Shaping a minibinder against a Leucobacter DUF6891 domain

A tryptophan on one of the target's helices offered the most distinctive surface of this site, a broad, flat ring with a tyrosine and several acidic side chains nearby. The target was a DUF6891 domain-containing protein from Leucobacter, possibly just one domain of it, and the binder was a three-helix minibinder of 70 residues. All structures and outcomes here were computed by a model, and none was measured experimentally.

Target sequence: MTEQAAAPVSTLAPAFAALGEIGVLAREAFPCCGSCGDAEIGAARDDSRVWRGYLFFDTQDAGNIAWDGDTHVSYGAFLDAYVTGDEWESLPEAAQESRYAEIVTALLLDEVFPVLERHGVTVTWNRDLATRVLLSGVALLEP

Starting binder: MTRLERADLRFGAIYYVRRHGPEAAARLVRTGTAQLAVDHSRSPRTEEEIRVYLANLEAVLRELERRAAQ

Predicted starting complex, target first:
């Protein structure tokens, strides 16, 4: 008996597993302590697949699930799934920001959100990368 | 770290600051390196890879803190 399946924090766990299958590194209650998960999650990648992007809620956001049945997720892309280093460095800085935003927006709208919605999760987002995505219809799991 | 890994890290930090407010970089510089080291103990990467990653993250956070102070 292993506790990997019993270690899920919330009813999002099956959706997050499905995101992993399409190359989106999805973590519940990450990071465990107040730090910058958006900058840290790249170090959590393994060699099992080509990781295309990431999505997570932190431990404080996990607490909000208990109160309101919702949580906010942070997200981003792993650029090496989309461009070469030479292509990236050929872009002016403003174009790099626009390209990153295009990649993330497409990943969320075309792939991540459909997976979440198929698992019964309600998604709310204003399409602004400066805003986290609200996931609703979520509950904490009991041990 | 590759050029693209540094870009990922930079954009992750930039959007963290934008999502959490203008004081976020200062707080992370004061406390974040020790917490990052703890979190990365669960990483599949080697100690050297983690050390290089953390050094780059600290540099990005210091840059963002400088911009927030302007």
């Amino acid at each position: 008996m292993t506790e990997q399946a019993a270690a899920p924090v919330s009813t999002l766990a099956p959706a997050f597993a499905a995101l992993g299958e399409i190359g989106v590194l999805a973590r519940e209650a990450f990071p465990c302590c107040g730090s910058c998960g958006d900058a840290e999650i790249g170090a959590a990648r393994d060699d099992s697949r080509v990781w295309r992007g990431y999505l997570f809620f932190d431990t404080q956001d996990a607490g909000n699930i208990a109160w309101d049945g919702d949580t906010h997720v942070s997200y981003g892309a792993f650029l090496d799934a989309y461009v070469t280093g030479d292509e990236w460095e050929s872009l002016p800085e403003a174009a790099q920001e626009s390209r990153y935003a295009e990649i993330v927006t497409a990943l969320l709208l075309d792939e991540v959100f459909p997976v979440l919605e198929r698992h019964g999760v309600t998604v709310t987002w204003n399409r602004d990368l400066a805003t986290r995505v609200l996931l609703s219809g979520v509950a904490l799991l009991e041990p | 770290m590759t050029r693209l890994e540094r870009a990922d890290l930079r954009f992750g930090a930039i959007y963290y600051v934008r999502r959490h407010g203008p004081e976020a970089a200062a707080r992370l510089v004061r406390t974040g390196t020790a917490q990052l080291a703890v979190d990365h103990s669960r990483s599949p990467r080697t100690e050297e890879e983690i050390r290089v990653y953390l050094a780059n993250l600290e540099a990005v956070l210091r840059e963002l803190e400088r911009r927030a102070a302007q």

The binder's first helix initially ran past the target's Trp88 and Tyr100 toward Arg132. Its second helix reached the target's Ser35 and Cys36, and its third lay near Ala39 and Ala43. Each step made substitutions in the incumbent, the best design up to that point.

The first step combined F11L, G12I and R19Q, and the interaction was predicted to gain strength over the starting design. In the binder's first helix, Leu11 kept the phenylalanine's contacts with the target's Trp88, Glu97 and Tyr100 and added Leu79, while Ile12 leaned on the target's Asp38, which glycine had only grazed. Gln19 gave up the arginine's salt bridge to Asp38 and its hydrogen bonds to the target backbone. Added nonpolar contact may have outweighed those losses, but the pose also shifted, and no single substitution could be credited. This variant became the incumbent.

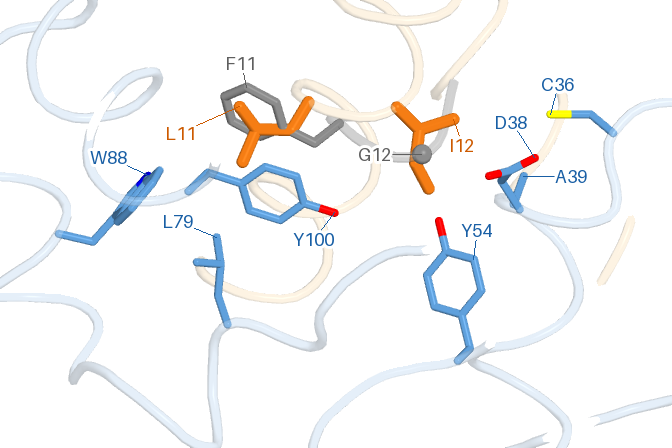
F11L and G12I near the target's Asp38, Leu79, Trp88 and Tyr100, with old side chains gray, new ones orange and target residues blue. These views use one predicted model apiece and draw its polar contacts as dashes; the text follows the consensus of the predictions, so the two can differ.

Under L4E and N56H, the modelled interface became far weaker. Binder Leu4 had nestled among the target's Leu79, Asp80, Val83, Thr84, Gly85 and Trp88, and Asn56, in the third helix, had hydrogen-bonded to the backbone of the target's Ala39. The variant could not be placed reliably, so its contacts were unknown. A carboxylate would plausibly be costly in that largely nonpolar pocket, although the bulkier histidine may also have contributed.

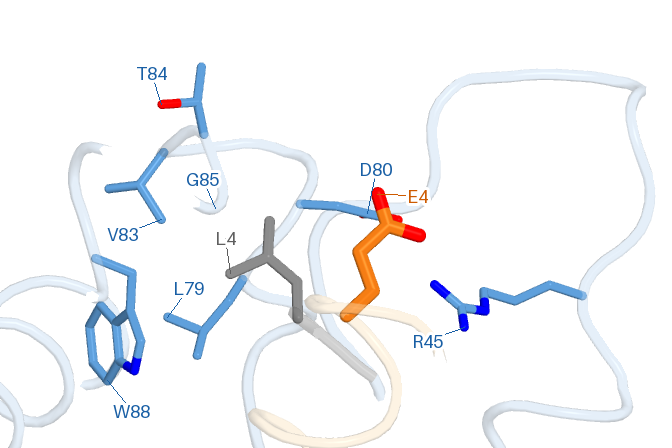
L4E, with the variant laid onto the earlier pose, among the target's Leu79, Asp80, Val83 and Trp88.

For E5S with A7Q, the predicted verdict was a severely impaired binder. In the first helix, Glu5 had formed a salt bridge with the target's Arg45, and Ala7 had rested against the target's Trp88. Again no trustworthy pose emerged. Glutamine may have been too large for the space beside the ring, but its effect could not be separated from that of the serine.

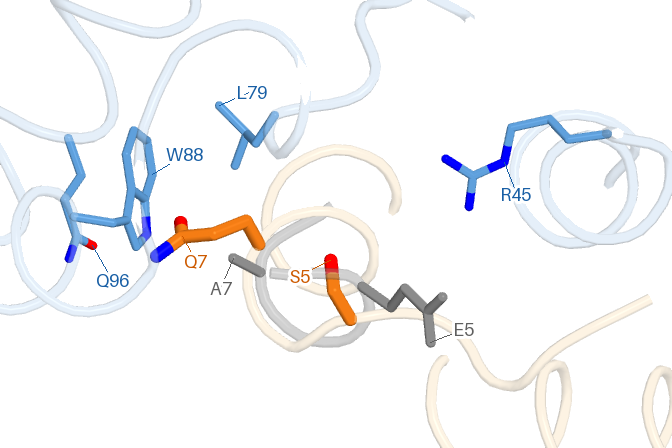
A7Q and E5S, with the variant laid onto the earlier pose, near the target's Arg45, Leu79, Trp88 and Gln96.

The variant carrying E5D and N56S was expected to bind far less tightly than the incumbent. It adopted a different pose, in which neither new residue held a lasting contact. Both side chains were shorter than before, and the links to the target's Arg45 and Ala39 were gone. Binder Asn56 had now been replaced in two steps with large losses, which hinted that its hydrogen bond mattered, though it was never changed alone.

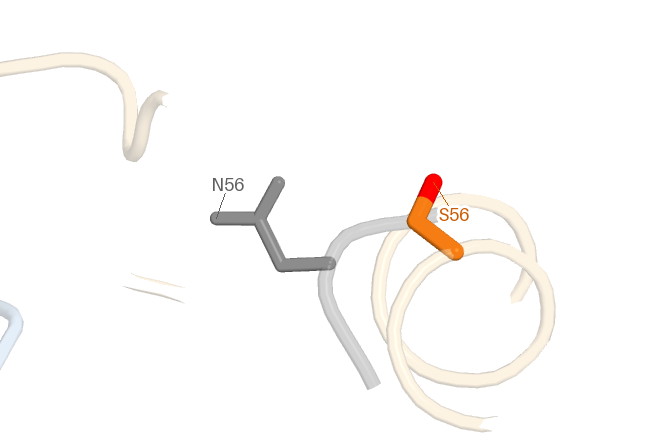
N56S, with the old binder laid onto the new pose and no target residue close enough to be drawn.

For G32V and Q35E, the computed call was far better. Both lay in the binder's second helix, where the glycine had hardly reached the target and the glutamine had made no stable contact. Val32 now pressed against the target's Ser35 and Cys36, and Glu35 met Gly34 and hydrogen-bonded to both the side chain and backbone of Ser35. An exposed loop offers donors that suit a carboxylate, and the pair probably fastened this helix to it as the pose shifted. The variant became the incumbent.

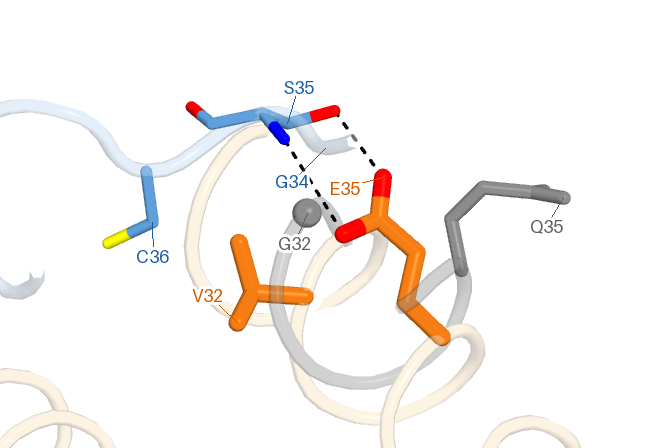
Q35E and G32V beside the target's Gly34, Ser35 and Cys36.

With I12T and R18E, the predicted interaction lost a great deal of strength. Binder Thr12 still touched the target's Asp38 but no longer Tyr54, and Glu18 lost the arginine's salt bridge to the target's Glu97. The pose moved, and binder Gln19 lost a hydrogen bond to the backbone of the target's Leu129. Charge reversal near Glu97 or a polar group at position 12 might have been responsible, but this step could not distinguish them.

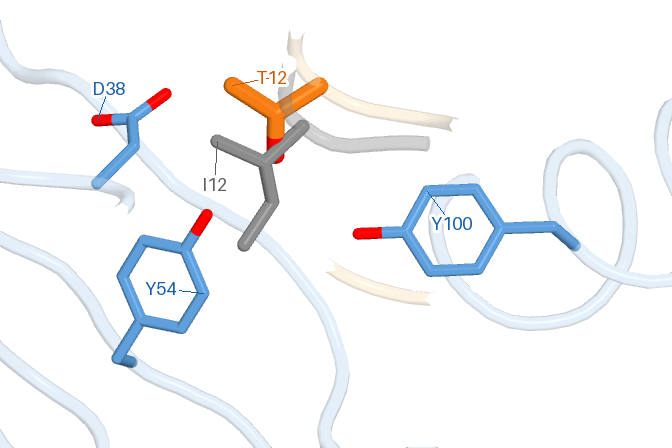
I12T near the target's Asp38, Tyr54 and Tyr100.

Under L4F, D8E and L28H, the interface was computed to become weaker. Binder Phe4 touched the same pocket residues as leucine, Glu8 kept the aspartate's hydrogen bond to the backbone of the target's Leu79, and His28 traded packing for a hydrogen bond with the target's Ser35. These contacts did not explain the loss. The pose shifted, perhaps to accommodate the larger side chains, and the variant was set aside.

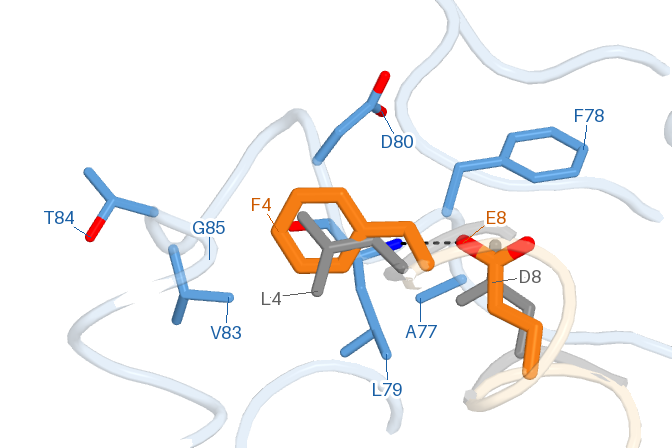
L4F and D8E beside the target's Phe78, Leu79, Asp80 and Val83.

For I12A with E49F, the modelled verdict was an improved binder. Ala12 withdrew almost entirely from the target's Asp38 and Tyr54. In the third helix, Phe49 lay against the target's Gly42 and Ala43, which the glutamate had merely brushed. Such small residues leave a flat patch on a helix, well suited to an aromatic ring, so the phenylalanine was a plausible source of the gain, though relief of crowding at position 12 was possible too. This variant became the incumbent.

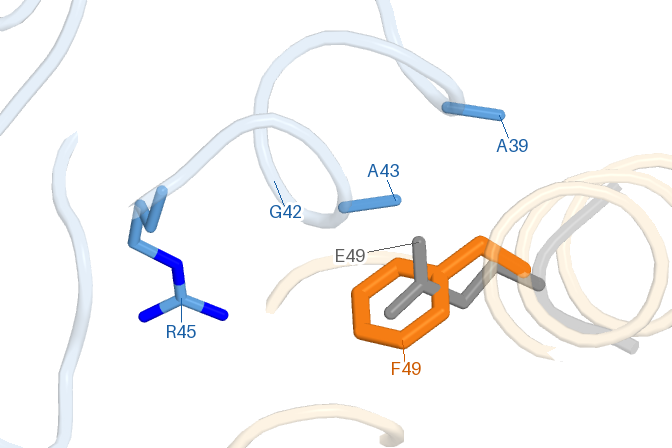
E49F beside the target's Ala39, Gly42, Ala43 and Arg45.

The variant with R3D and E5L was predicted to bind about as tightly as the incumbent, which stayed in place, as it did after any tie. Binder Asp3 lost the arginine's salt bridges to the target's Asp86 and Glu89 and brought a like charge near Glu89. Leu5 lost the bridge to the target's Arg45. These ion pairs were apparently dispensable, which shifted suspicion for the earlier losses toward A7Q and N56S.

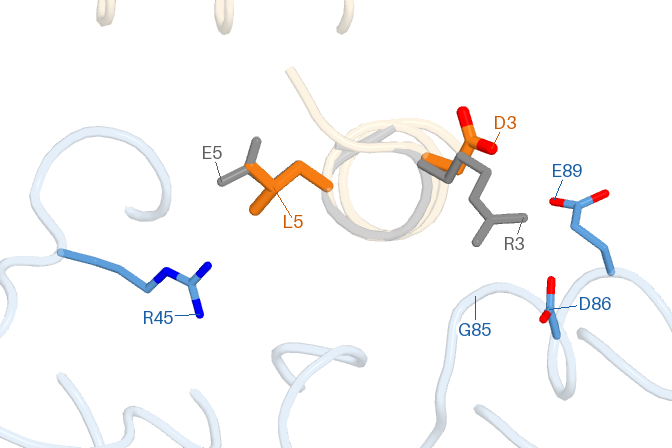
R3D and E5L near the target's Arg45, Asp86 and Glu89.

For R10M, T31L and R45F, the predicted call was no real difference. Met10 dropped a hydrogen bond to the target's Gln96, and Leu31 made fuller contact with the target's Ser35. The binder's own Arg45 had sat near the target's Arg45, and phenylalanine replaced that like-charge pairing with contact to Ala43. The changes may have been individually minor or may have cancelled.

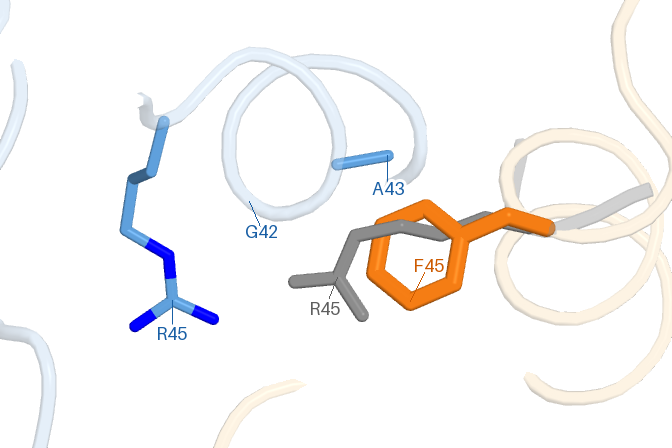
Binder substitution R45F near the target's Gly42, Ala43 and Arg45.

With R3S, L11V and R18D, the modelled interaction kept the incumbent's strength. Binder Ser3 made no salt bridges, Val11 retained the target's Tyr100 but lost Trp88 and Glu97, and Asp18 touched the target's Ala130 without bridging to Glu97. An acid was thus tolerated at position 18 here, so charge reversal alone seemed a poor explanation for the loss under I12T and R18E.

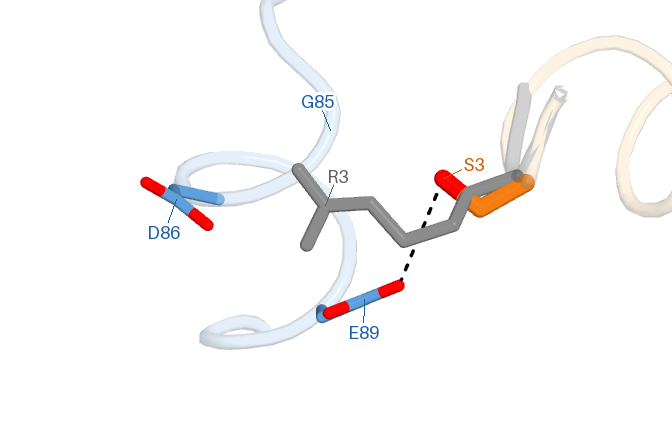
R3S near the target's Gly85, Asp86 and Glu89.

Under L11F and E35Q, the predicted interface became neither stronger nor weaker. Both restored starting residues. Binder Phe11 kept the leucine's contacts and added the target's Gln96, while Gln35 hydrogen-bonded to the side chain of the target's Ser35 but not its backbone. Neither the leucine nor the glutamate's charge appeared essential, which suggested, without proving, that Val32 had mattered in the earlier large gain.

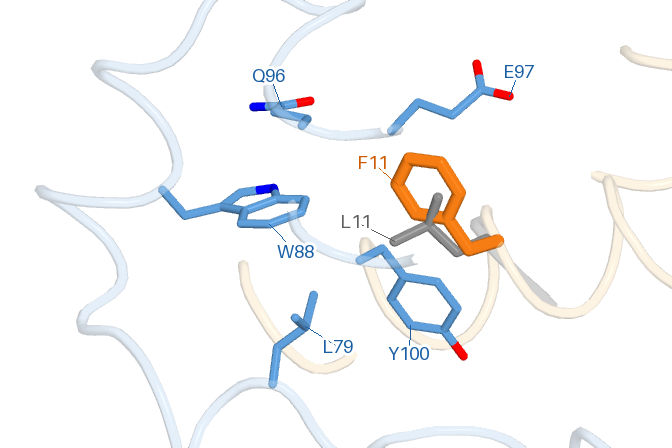
L11F among the target's Trp88, Gln96, Glu97 and Tyr100.

For L9G with Y15F, the computed verdict was an equivalent binder. Gly9 lost the leucine's contact with the target's Ala39. Binder Phe15 stayed against the target's Tyr100 and Leu129 and also reached Glu97, suggesting that the ring did the work there and the hydroxyl added little.

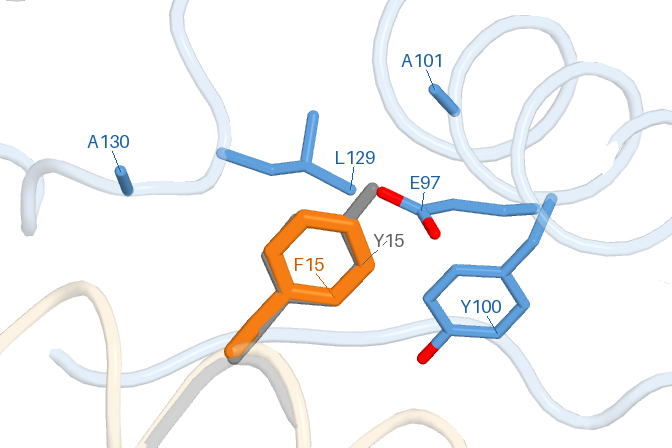
Y15F near the target's Glu97, Tyr100 and Leu129.

The variant with R3E and Y16F was expected to bind about as well as the incumbent. Binder Glu3 exchanged the salt bridges for a like charge near the target's Glu89, where surrounding water may have screened the repulsion. Phe16, like the tyrosine, only skimmed the target's Asp38, so it had little to lose.

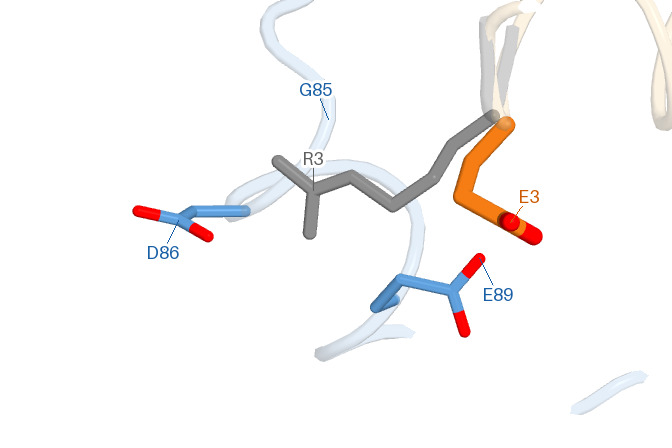
R3E near the target's Gly85, Asp86 and Glu89.

For Y16H and I50L, the modelled call was a tie. Binder His16 remained at the fringe of the target's Asp38. Leu50 extended the isoleucine's contact with the target's Glu40 to Cys36 and Ala39, but binder Val32 slipped away from Ser35 and Cys36. Contact gained by the third helix may have offset contact lost by the second.

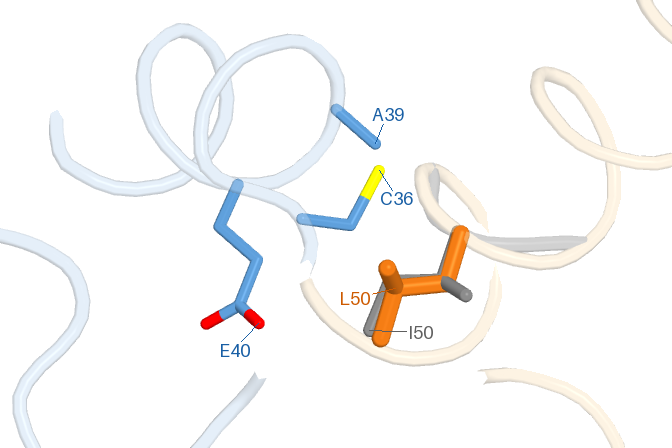
I50L beside the target's Cys36, Ala39 and Glu40.

With H20Q and F49Y, the predicted interaction held its strength. Binder Gln20 largely let go of the target's Arg132. Tyr49 kept the ring over the target's Gly42 and Ala43 and added a hydrogen bond to the target's Arg45. The lack of a net gain fitted the idea that covering the patch was what counted.

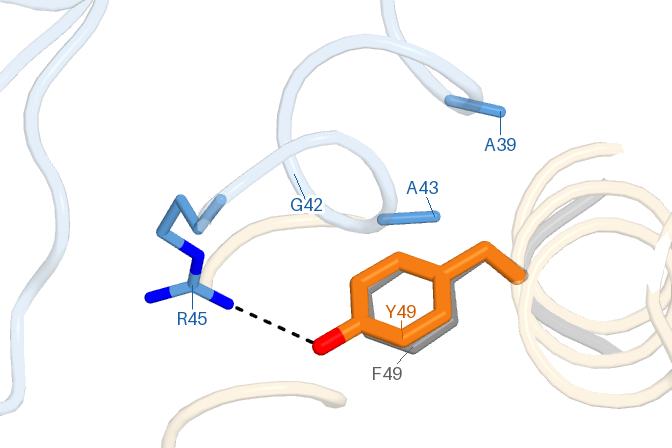
F49Y beside the target's Gly42, Ala43 and Arg45.

Under R3D and H20N, the computed interface was about as strong as before. Neither new side chain held on to the target, so the binder's salt bridges to Asp86 and Glu89 and its contact with Arg132 all disappeared. Both ends of the first helix seemed to contribute little.

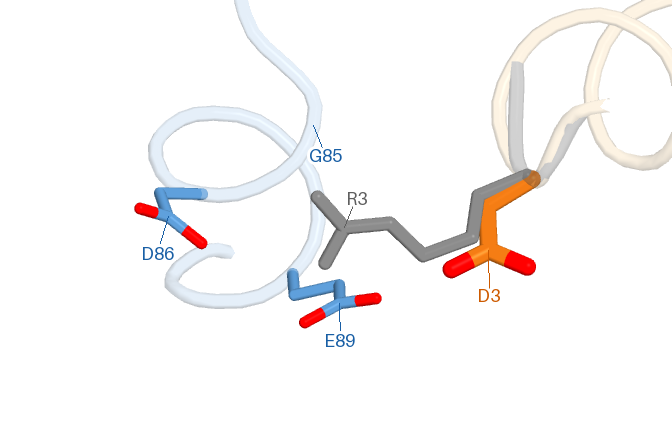
R3D near the target's Gly85, Asp86 and Glu89.

For R3M, L28T and Y53F, the predicted verdict was a binder on a par with the incumbent. Met3 lay along the target's Gly85 and Glu89 without salt bridges, and the shorter Thr28 left the target's Ser35. Binder Phe53 preserved the tyrosine's contacts with the target's Cys36, Asp38 and Ala39, so this hydroxyl also looked unnecessary.

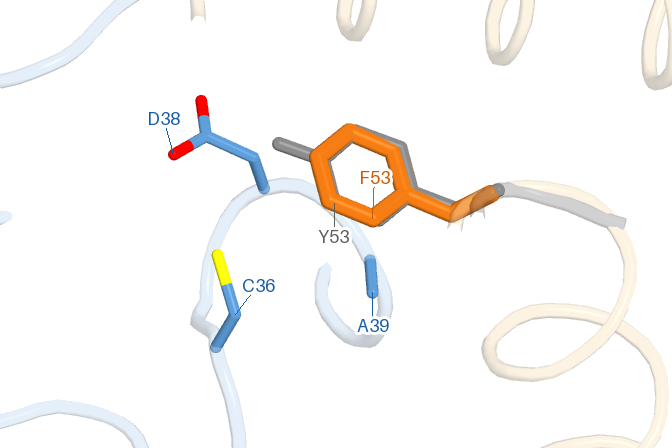
Y53F against the target's Cys36, Asp38 and Ala39.

The variant with Q19V and L28T was modelled to bind about as tightly as the incumbent. Binder Val19 lost the hydrogen bond to the backbone of the target's Leu129, kept Ala130 and exchanged Thr131 for Arg132, while Thr28 made no lasting contact. That target loop apparently accepted nonpolar contact in place of a hydrogen bond.

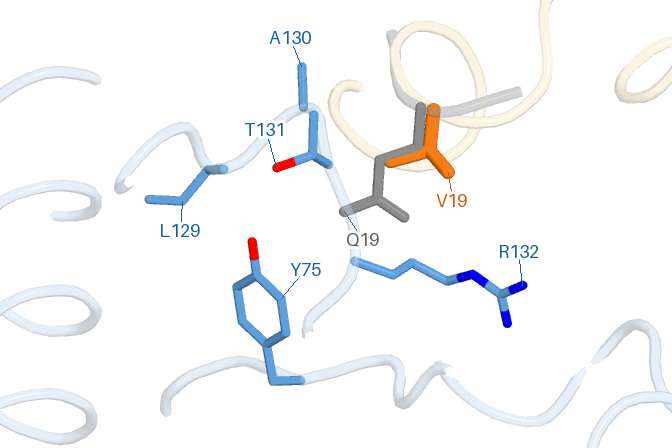
Q19V beside the target's Leu129, Ala130, Thr131 and Arg132.

The best design overall was therefore the one reached with I12A and E49F. It differed from the start by F11L, G12A, R19Q, G32V, Q35E and E49F, and was predicted to bind far better, with a confidently modelled interface.

Final binder: MTRLERADLRLAAIYYVRQHGPEAAARLVRTVTAELAVDHSRSPRTEEFIRVYLANLEAVLRELERRAAQ

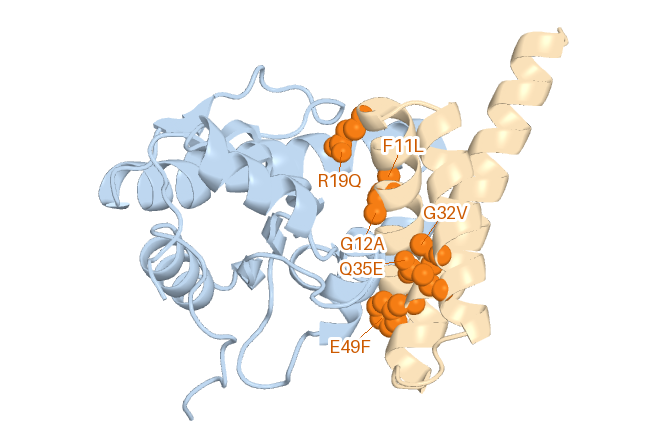
The whole final complex, with the target pale blue, the binder pale orange and side chains that differ from the start shown as orange spheres.

Since substitutions always came in groups, the preferences of single positions remained inferences. Around the target's Trp88, the predictions favored a first helix with leucine at position 4, alanine at 7 and aspartate at 8, the last hydrogen-bonded to the Leu79 backbone. Against the target's Tyr100, they accepted leucine, valine or phenylalanine at binder position 11, and tyrosine or phenylalanine at 15. The two gains away from that helix came with valine at 32 and a hydrogen-bonding residue at 35 against the target's Ser35 loop, and with an aromatic ring at 49 over Gly42 and Ala43, accompanied by alanine at 12. A ring at 53 and asparagine at 56 were retained near the target's Ala39.

The predictions argued for avoiding charge or extra bulk at binder position 4, a large residue at 7, threonine at 12 and replacement of Asn56. They gave little reason to pursue salt bridges at positions 3, 5 and 18. Overall, they favored well-fitted nonpolar side chains and a few hydrogen bonds to the target's backbone, spread across all three helices.